Designing a minibinder against a Chloroflexota antibiotic biosynthesis monooxygenase

How does a small protein grip a helical surface where small, greasy side chains lie right beside charged ones? That is the problem posed by this site on the antibiotic biosynthesis monooxygenase from Chloroflexota bacterium. Covering nonpolar atoms is generally favorable, but stripping water from a neighboring charge is costly unless the charge finds a new partner.

Target sequence: MEAARGKPGPITWCAPARALEKPVSELTVIAHITTDPSKTEQFIEIFSENLINVHEEAGCLHYTLHRNTEEPEKLVVVERWTSAEALAEHAVASHMNAMREKAAGMSLNTEVLKFAKIDAPGMPEKSNI

Starting binder, 63 residues: QNFFFPFSDMDYEIDEQLIQLARLARNAPDPAEKERYIREAKELIRQYPSEDARWIYRLLFVN

This is the structural model for those sequences.
């Protein structure tokens, strides 16, 4: 981004008070996945094989898989993306489609929740996930 | 139900066009050009509705 331009408009350069290269709002995503209990381990393996591909996406800031400690068929993906466009690019990425094909029939439900992080002043670096 | 990430539709052309239109709209130098890109995205969804395309559209153009 320089991003900030599919094509730079000449007016953008003539509007100095707007730094149009400023980042758009990040998204935090919590994806709840309920797996078929007989297929949870296989789902985790397939999903985990794709994690490195997701981390190679330029818009991926965080992407981790978590297992509910009391309901082992229930998983959560905690995610952070540079923008809504980055999340959209993730959704349609070829590695995601390949993973979905391998995991077909192994999940019963997926719910994707999107959040804007509320920043508190003066927080240390570890407050960033 | 997987209306956010359906496993059945892999038509990349419409989804990629929506993403490109969203970037153009965000970077548009004036409101008329921004509105034009948004109108193009609405028309694309009207012509080629799918669960994937609608999910992408809502993510990028609605809130």
């Amino acid at each position: 981004m320089e991003a900030a331009r599919g094509k730079p408009g000449p007016i953008t350069w003539c509007a100095p008070a707007r730094a149009l290269e400023k980042p758009v709002s990040e998204l935090t995503v919590i994806a709840h996945i309920t797996t078929d209990p007989s297929k949870t381990e296989q789902f985790i393996e397939i999903f985990s094989e794709n994690l490195i591909n997701v981390h190679e996406e330029a818009g991926c800031l965080h992407y981790t898989l978590h297992r509910n400690t009391e309901e082992p068929e229930k998983l959560v993906v905690v995610e952070r993306w540079t923008s809504a466009e980055a999340l959209a690019e993730h959704a349609v990425a070829s590695h995601m489609n390949a993973m979905r094909e391998k995991a077909a029939g192994m999940s019963l439900n997926t719910e994707v929740l999107k959040f804007a992080k509320i920043d508190a002043p003066g927080m240390p670096e570890k407050s960033n996930i | 139900q997987n209306f956010f990430f359906p496993f059945s539709d892999m038509d990349y052309e419409i989804d990629e066009q929506l993403i490109q239109l969203a970037r153009l709209a965000r970077n548009a130098p004036d409101p008329a050009e921004k509105e034009r890109y948004i109108r193009e995205a609405k028309e694309l969804i009207r012509q080629y509705p799918s669960e994937d395309a609608r999910w992408i559209y809502r993510l990028l153009f609605v809130n």

The binder has an N-terminal loop and three helices. Each mutant is made from the baseline, meaning the best design so far, and compared with it. All structures and effects on binding are computed predictions, not measurements.

1. Is the double mutant R23L, R26N predicted to be a better binder than the starting baseline? Result: No, a far poorer one. In the baseline, these helix 1 arginines form salt bridges, Arg23 with target Glu89 and Arg26 with target Glu85. The mutant cannot be placed reliably on the target. Lost charge pairing is a likely cause, though this pair of mutations does not show what each contributes.

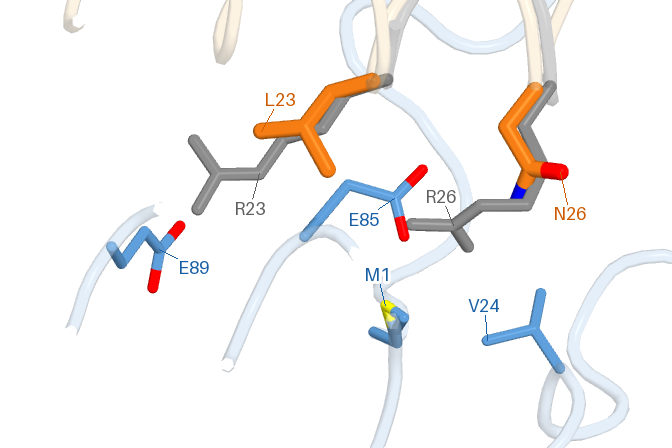
R23L and R26N near target Val24, Glu85 and Glu89, with old side chains in gray, new ones in orange and target residues in blue. In every panel, a dashed line is a polar contact in that particular model; the text counts only contacts that most of the models share.

2. True or false: with I19Y, the binder is no longer expected to bind as well as the baseline. Result: True, and by a wide margin. Ile19 in binder helix 1 rests against target Ala88 and Glu89, whereas the mutant has no dependable binding position. The larger, polar-tipped ring probably fits badly so close to the target helix.

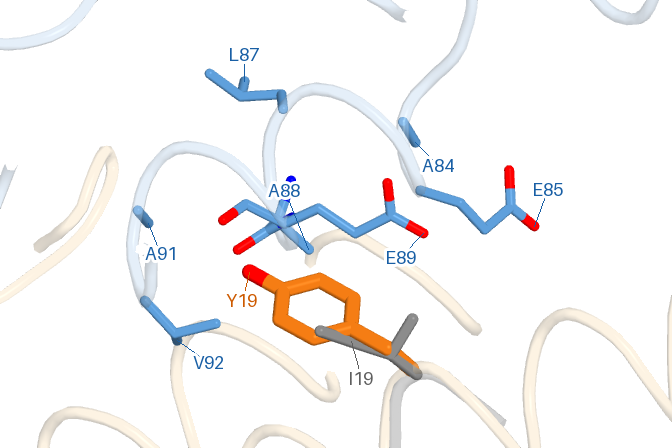
I19Y beside target Ala88, Glu89 and Val92.

3. Would L60I be predicted to bind more weakly than the baseline, or more strongly? Result: Far more weakly. Leu60 in binder helix 3 covers target Ala84, Glu85 and Ala88, and with isoleucine no convincing complex emerges. The two side chains are equal in size and both nonpolar, so the position of the branch seems to matter.

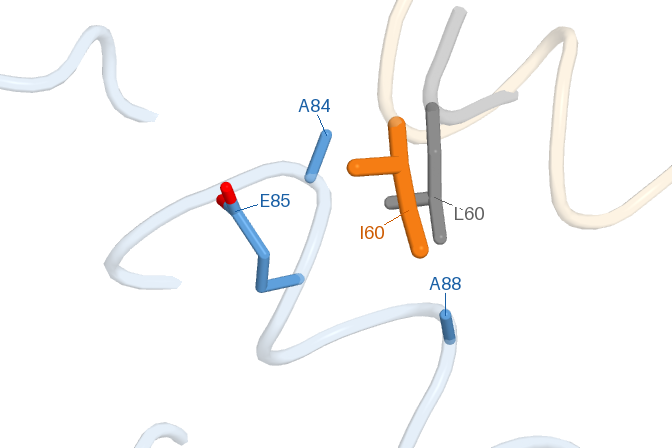
L60I beside target Ala84, Glu85 and Ala88.

4. Which direction does predicted binding move with W55Y? Result: Sharply downward. Trp55 in binder helix 3 lies against target Leu87, while tyrosine leaves the binder's placement uncertain. An aromatic ring alone is apparently not enough, and the broader indole may be needed.

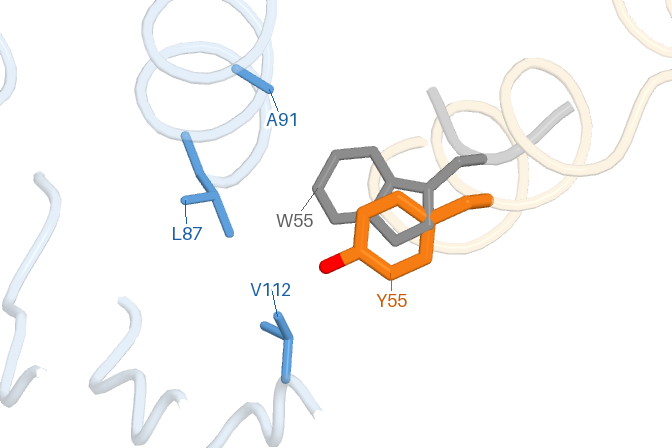
W55Y near target Leu87, Ala91 and Val112.

5. Does R26L make a better binder than the baseline in the predictions? Result: No, a much poorer one. Binder Arg26 touches target Val24 and pairs with target Glu85, but the mutant finds no reliable position. Leucine can offer nonpolar contact but no salt bridge, which suggests that arginine's charge or reach is important.

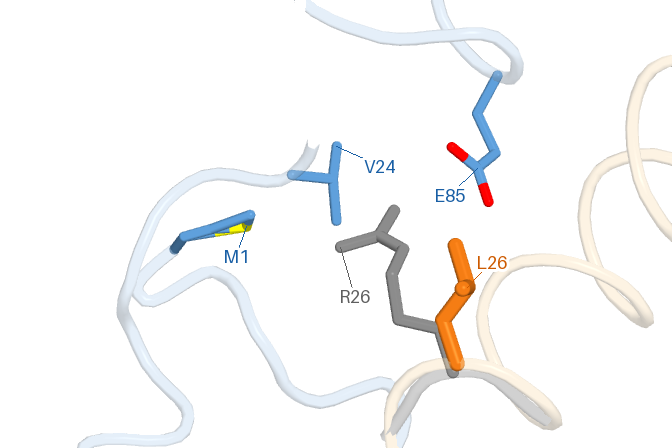
R26L near target Met1, Val24 and Glu85.

6. True or false: with R26W and L60M, modelled binding falls short of the baseline. Result: True, far short. The mutations replace both the arginine paired with target Glu85 and the leucine covering target Ala84 and Ala88, and no trustworthy complex results. Either could be responsible, since both positions have proved sensitive alone.

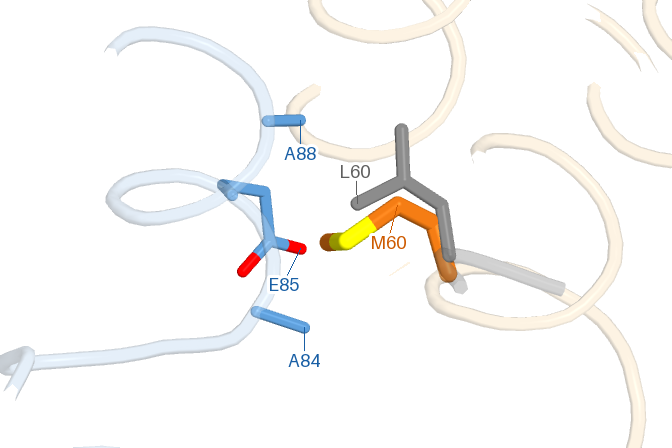
L60M beside target Ala84, Glu85 and Ala88.

7. Would Y12I be expected to weaken binding or strengthen it? Result: Strengthen it greatly, according to the prediction, and this mutant becomes the baseline. Tyr12 in binder helix 1 contacts target Val92 and Asn97, hydrogen-bonding to the latter, whereas Ile12 keeps only the packing against Asn97. The binder shifts, however. Its Phe7 gains a backbone hydrogen bond to target Asn97, and its Arg26 reaches target Leu20 and hydrogen-bonds to the backbone of target Ala19. The smaller side chain may let the whole binder settle more favorably.

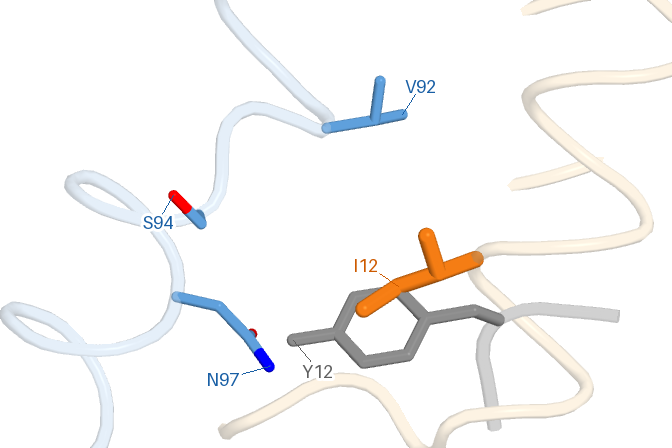
Y12I near target Val92, Ser94 and Asn97.

8. Which way does computed binding go with Q1F? Result: Strongly upward, and the mutation is kept. The binder's first residue only grazes target Thr110, before and after, so its own contacts do not explain the gain. The effect may be indirect: binder Phe7 now meets target Ala91 and binder Trp55 meets target Val112, although binder Phe4 leaves target Phe43.

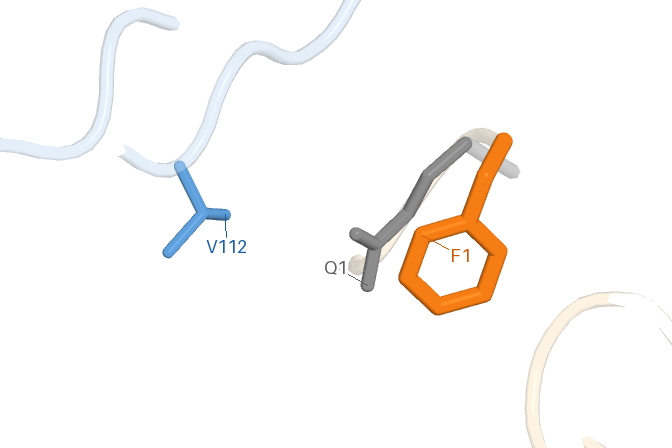
Q1F near target Val112.

9. Is the F3P version a better predicted binder than the baseline? Result: No, it is poorer. Phe3 in the binder's loop lies against target Ala91, Thr110 and Val112 and makes a backbone hydrogen bond to target Arg100. Pro3 merely brushes Thr110, and both contacts gained with Q1F disappear. Proline probably costs nonpolar surface and constrains the loop as well.

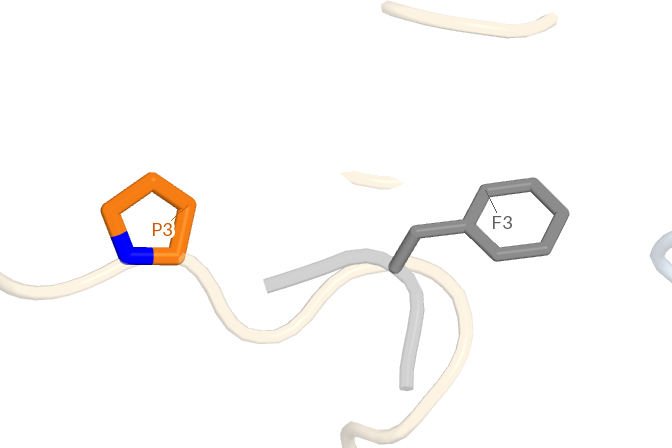
The old and new binder side chains of F3P.

10. True or false: with F4M and M10Q, the binder is predicted to bind less well than the baseline. Result: False; predicted binding improves, and both mutations are carried forward. Binder Phe4 occupies a pocket formed by target Ile33, Phe47, Met99 and Thr110. The flexible Met4 keeps these neighbors and adds target Phe43. Position 10, in binder helix 1, has no lasting target contact in either form. Elsewhere, binder Arg23 trades packing for a salt bridge with target Glu85, and binder Ala25 and Ile45 reach target Leu20 and Trp13, respectively. This comparison cannot credit either mutation alone.

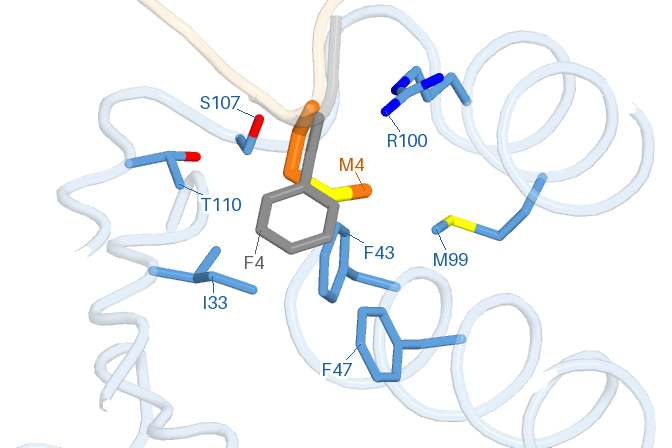
F4M among target Ile33, Phe43, Phe47, Met99 and Thr110.

11. Would I56E bind more weakly or more strongly than the baseline, as modelled? Result: Much more weakly. Ile56 in binder helix 3 sits on target Ala88, and the glutamate mutant has no well-defined placement. An alanine offers nothing to offset the likely cost of burying a carboxylate.

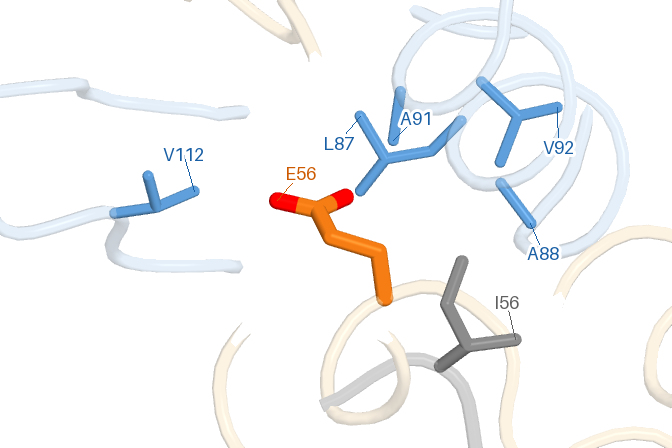
I56E near target Leu87, Ala88, Ala91 and Val92.

12. Where does predicted binding move with K42Y? Result: Nowhere much, so the baseline stays. Lys42 in binder helix 2 skims target Trp13, Cys14 and Ala15, and tyrosine skims only Cys14. Some contacts elsewhere come and go, but this position appears peripheral.

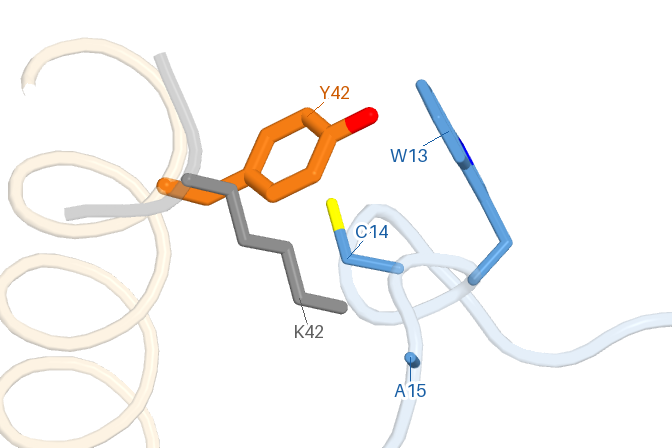
K42Y near target Trp13, Cys14 and Ala15.

13. Is the reversion M4F expected to give a better binder than the baseline? Result: No, they are on par, and Met4 stays. Phenylalanine loses target Phe43 but keeps the rest of the pocket, while binder Val62 loses a backbone hydrogen bond with target Ala19. Methionine thus seems unnecessary for the gain in mutant 10. M10Q may have contributed, although no direct contact explains how.

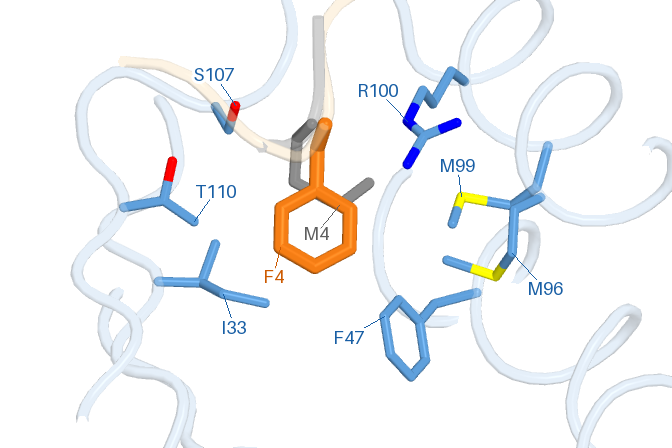
M4F among target Ile33, Phe47, Met99 and Thr110.

14. True or false: with F7P and N63Q, computed binding no longer matches the baseline. Result: True, it is far weaker. Binder Phe7 contacts target Ala91 and Arg100 and makes a backbone hydrogen bond to target Asn97, whereas Pro7 only rests against Asn97. At the binder's other end, Gln63 lacks the backbone hydrogen bond that Asn63 makes to target Lys22. Binder Met4 also loses target Ile33 and Phe47, hinting that proline distorts the loop, but the two mutations cannot be separated.

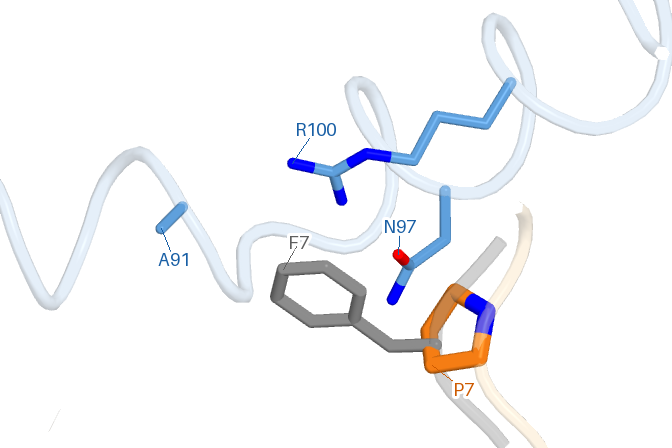
F7P near target Ala91, Asn97 and Arg100.

15. Would I56R make predicted binding weaker or stronger? Result: Far weaker. Arginine still reaches target Ala88, but binder Ile12 loses target Asn97, binder Ile19 loses target Val92, and binder Arg23 loses its salt bridge to target Glu85. Together with I56E, this suggests that the spot suits neither charge.

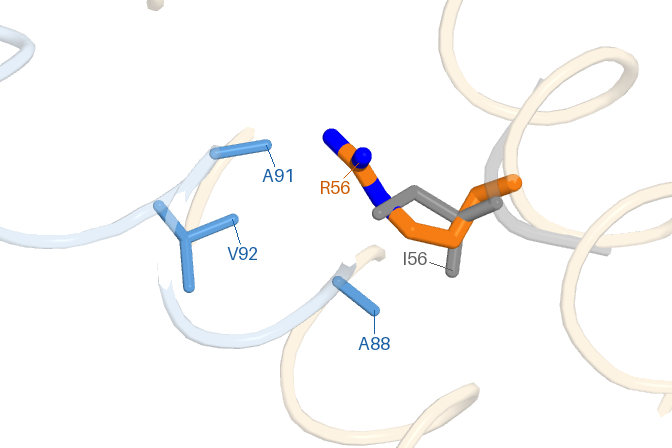
I56R near target Ala88, Ala91 and Val92.

16. In which direction does M4Y move modelled binding? Result: Neither; it stays roughly flat, and the baseline is unchanged. Tyrosine keeps the pocket contacts except target Phe43. Binder Asn2 gains hydrogen bonding to target Ser107, while other contacts lapse, including that of binder Ala25 with target Leu20. The pocket seems to accept several large, mostly nonpolar side chains.

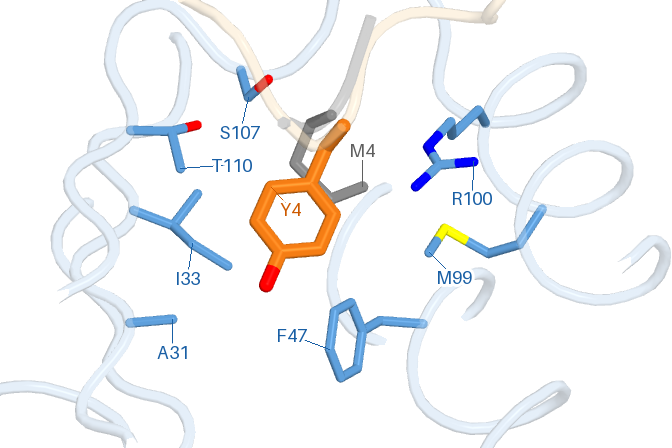
M4Y among target Ile33, Phe47, Met99, Ser107 and Thr110.

17. Do F5Y and I56W together give a better predicted binder than the baseline? Result: No, a far poorer one. Binder Phe5 hardly reaches target Arg100, while binder Ile56 sits directly on target Ala88. The mutant cannot be positioned with confidence. Crowding by tryptophan is a plausible cause, but F5Y is not ruled out.

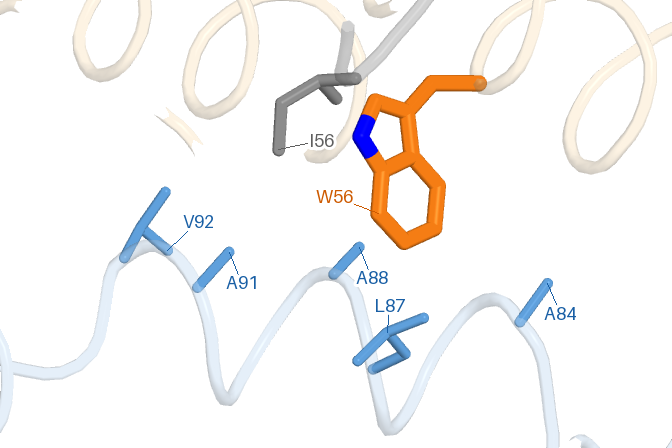
I56W near target Leu87, Ala88, Ala91 and Val92.

18. True or false: with R23D and R46W, the binder is expected to hold the target less well than the baseline does. Result: True, much less well. Binder Arg23 forms salt bridges with target Glu85 and Glu89. Aspartate instead puts a negative charge near Glu85, and the binder shifts. In binder helix 2, Arg46 grazes target Trp13, and tryptophan finds no steady partner. Repulsion is the likelier explanation, though neither mutation is tested alone.

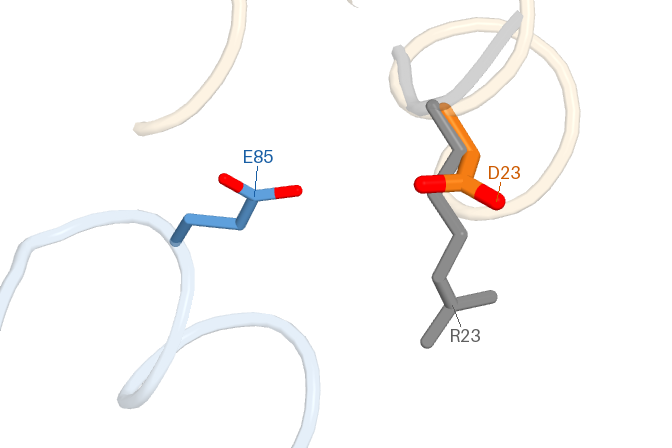
R23D near target Glu85.

19. Would R23Y be predicted to bind more weakly than the baseline, or more strongly? Result: Probably neither; they are roughly equal, and the baseline stays. Tyrosine replaces the salt bridges with packing against target Glu85 and Glu89 and a hydrogen bond to Glu89. The binder shifts, its Phe7 gaining target Val92 while some other loop contacts are lost. A neutral hydrogen-bond donor can apparently stand in for the positive charge here.

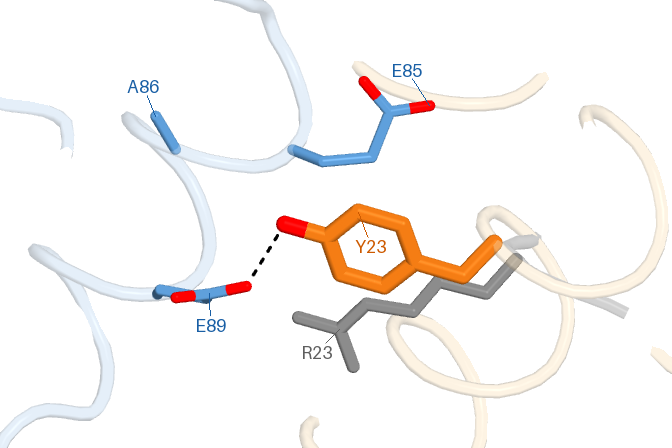
R23Y near target Glu85, Ala86 and Glu89.

The best design overall is mutant 10, which carries Q1F, F4M, M10Q and Y12I and is predicted to bind far better than the start.

Final sequence: FNFMFPFSDQDIEIDEQLIQLARLARNAPDPAEKERYIREAKELIRQYPSEDARWIYRLLFVN

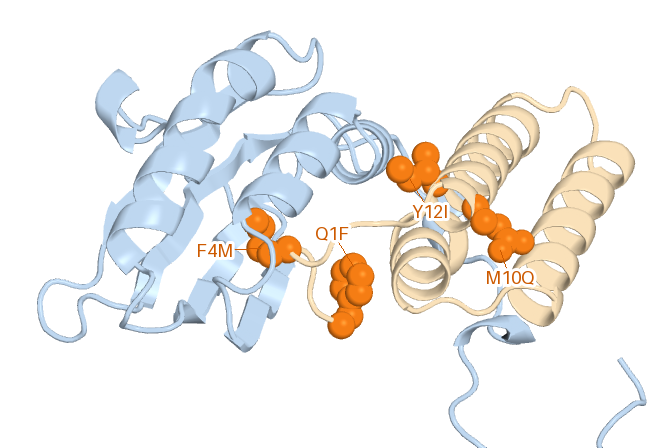
The whole final complex, with the target in pale blue, the binder in pale orange and side chains that differ from the start as orange spheres.

What does this target want from a binder? The predictions favor a closely fitted nonpolar face against the target helix from Ala84 to Val92, supplied by binder Ile19, Trp55, Ile56, Leu59 and Leu60. Beside it, near target Glu85 and Glu89, they favor long side chains that donate hydrogen bonds: arginine or tyrosine at binder position 23, and arginine at 26, which in the final complex bonds to the backbone of target Ala19 and Lys22.

The binder's N-terminal loop provides a second grip. Here the predictions favor keeping Phe3 and Phe7, with methionine, phenylalanine or tyrosine at position 4 to fill the pocket around target Ile33, Phe47 and Met99. Binder Ile12 and Phe1 bring the largest predicted gains, apparently by improving contacts elsewhere.

The predictions argue against a charge at binder position 56, tyrosine at 19 or 55, leucine at 26, isoleucine at 60 and proline at 3. On the less direct evidence of double mutants, they also discourage proline at 7, a negative charge at 23 and a bulky ring at 56.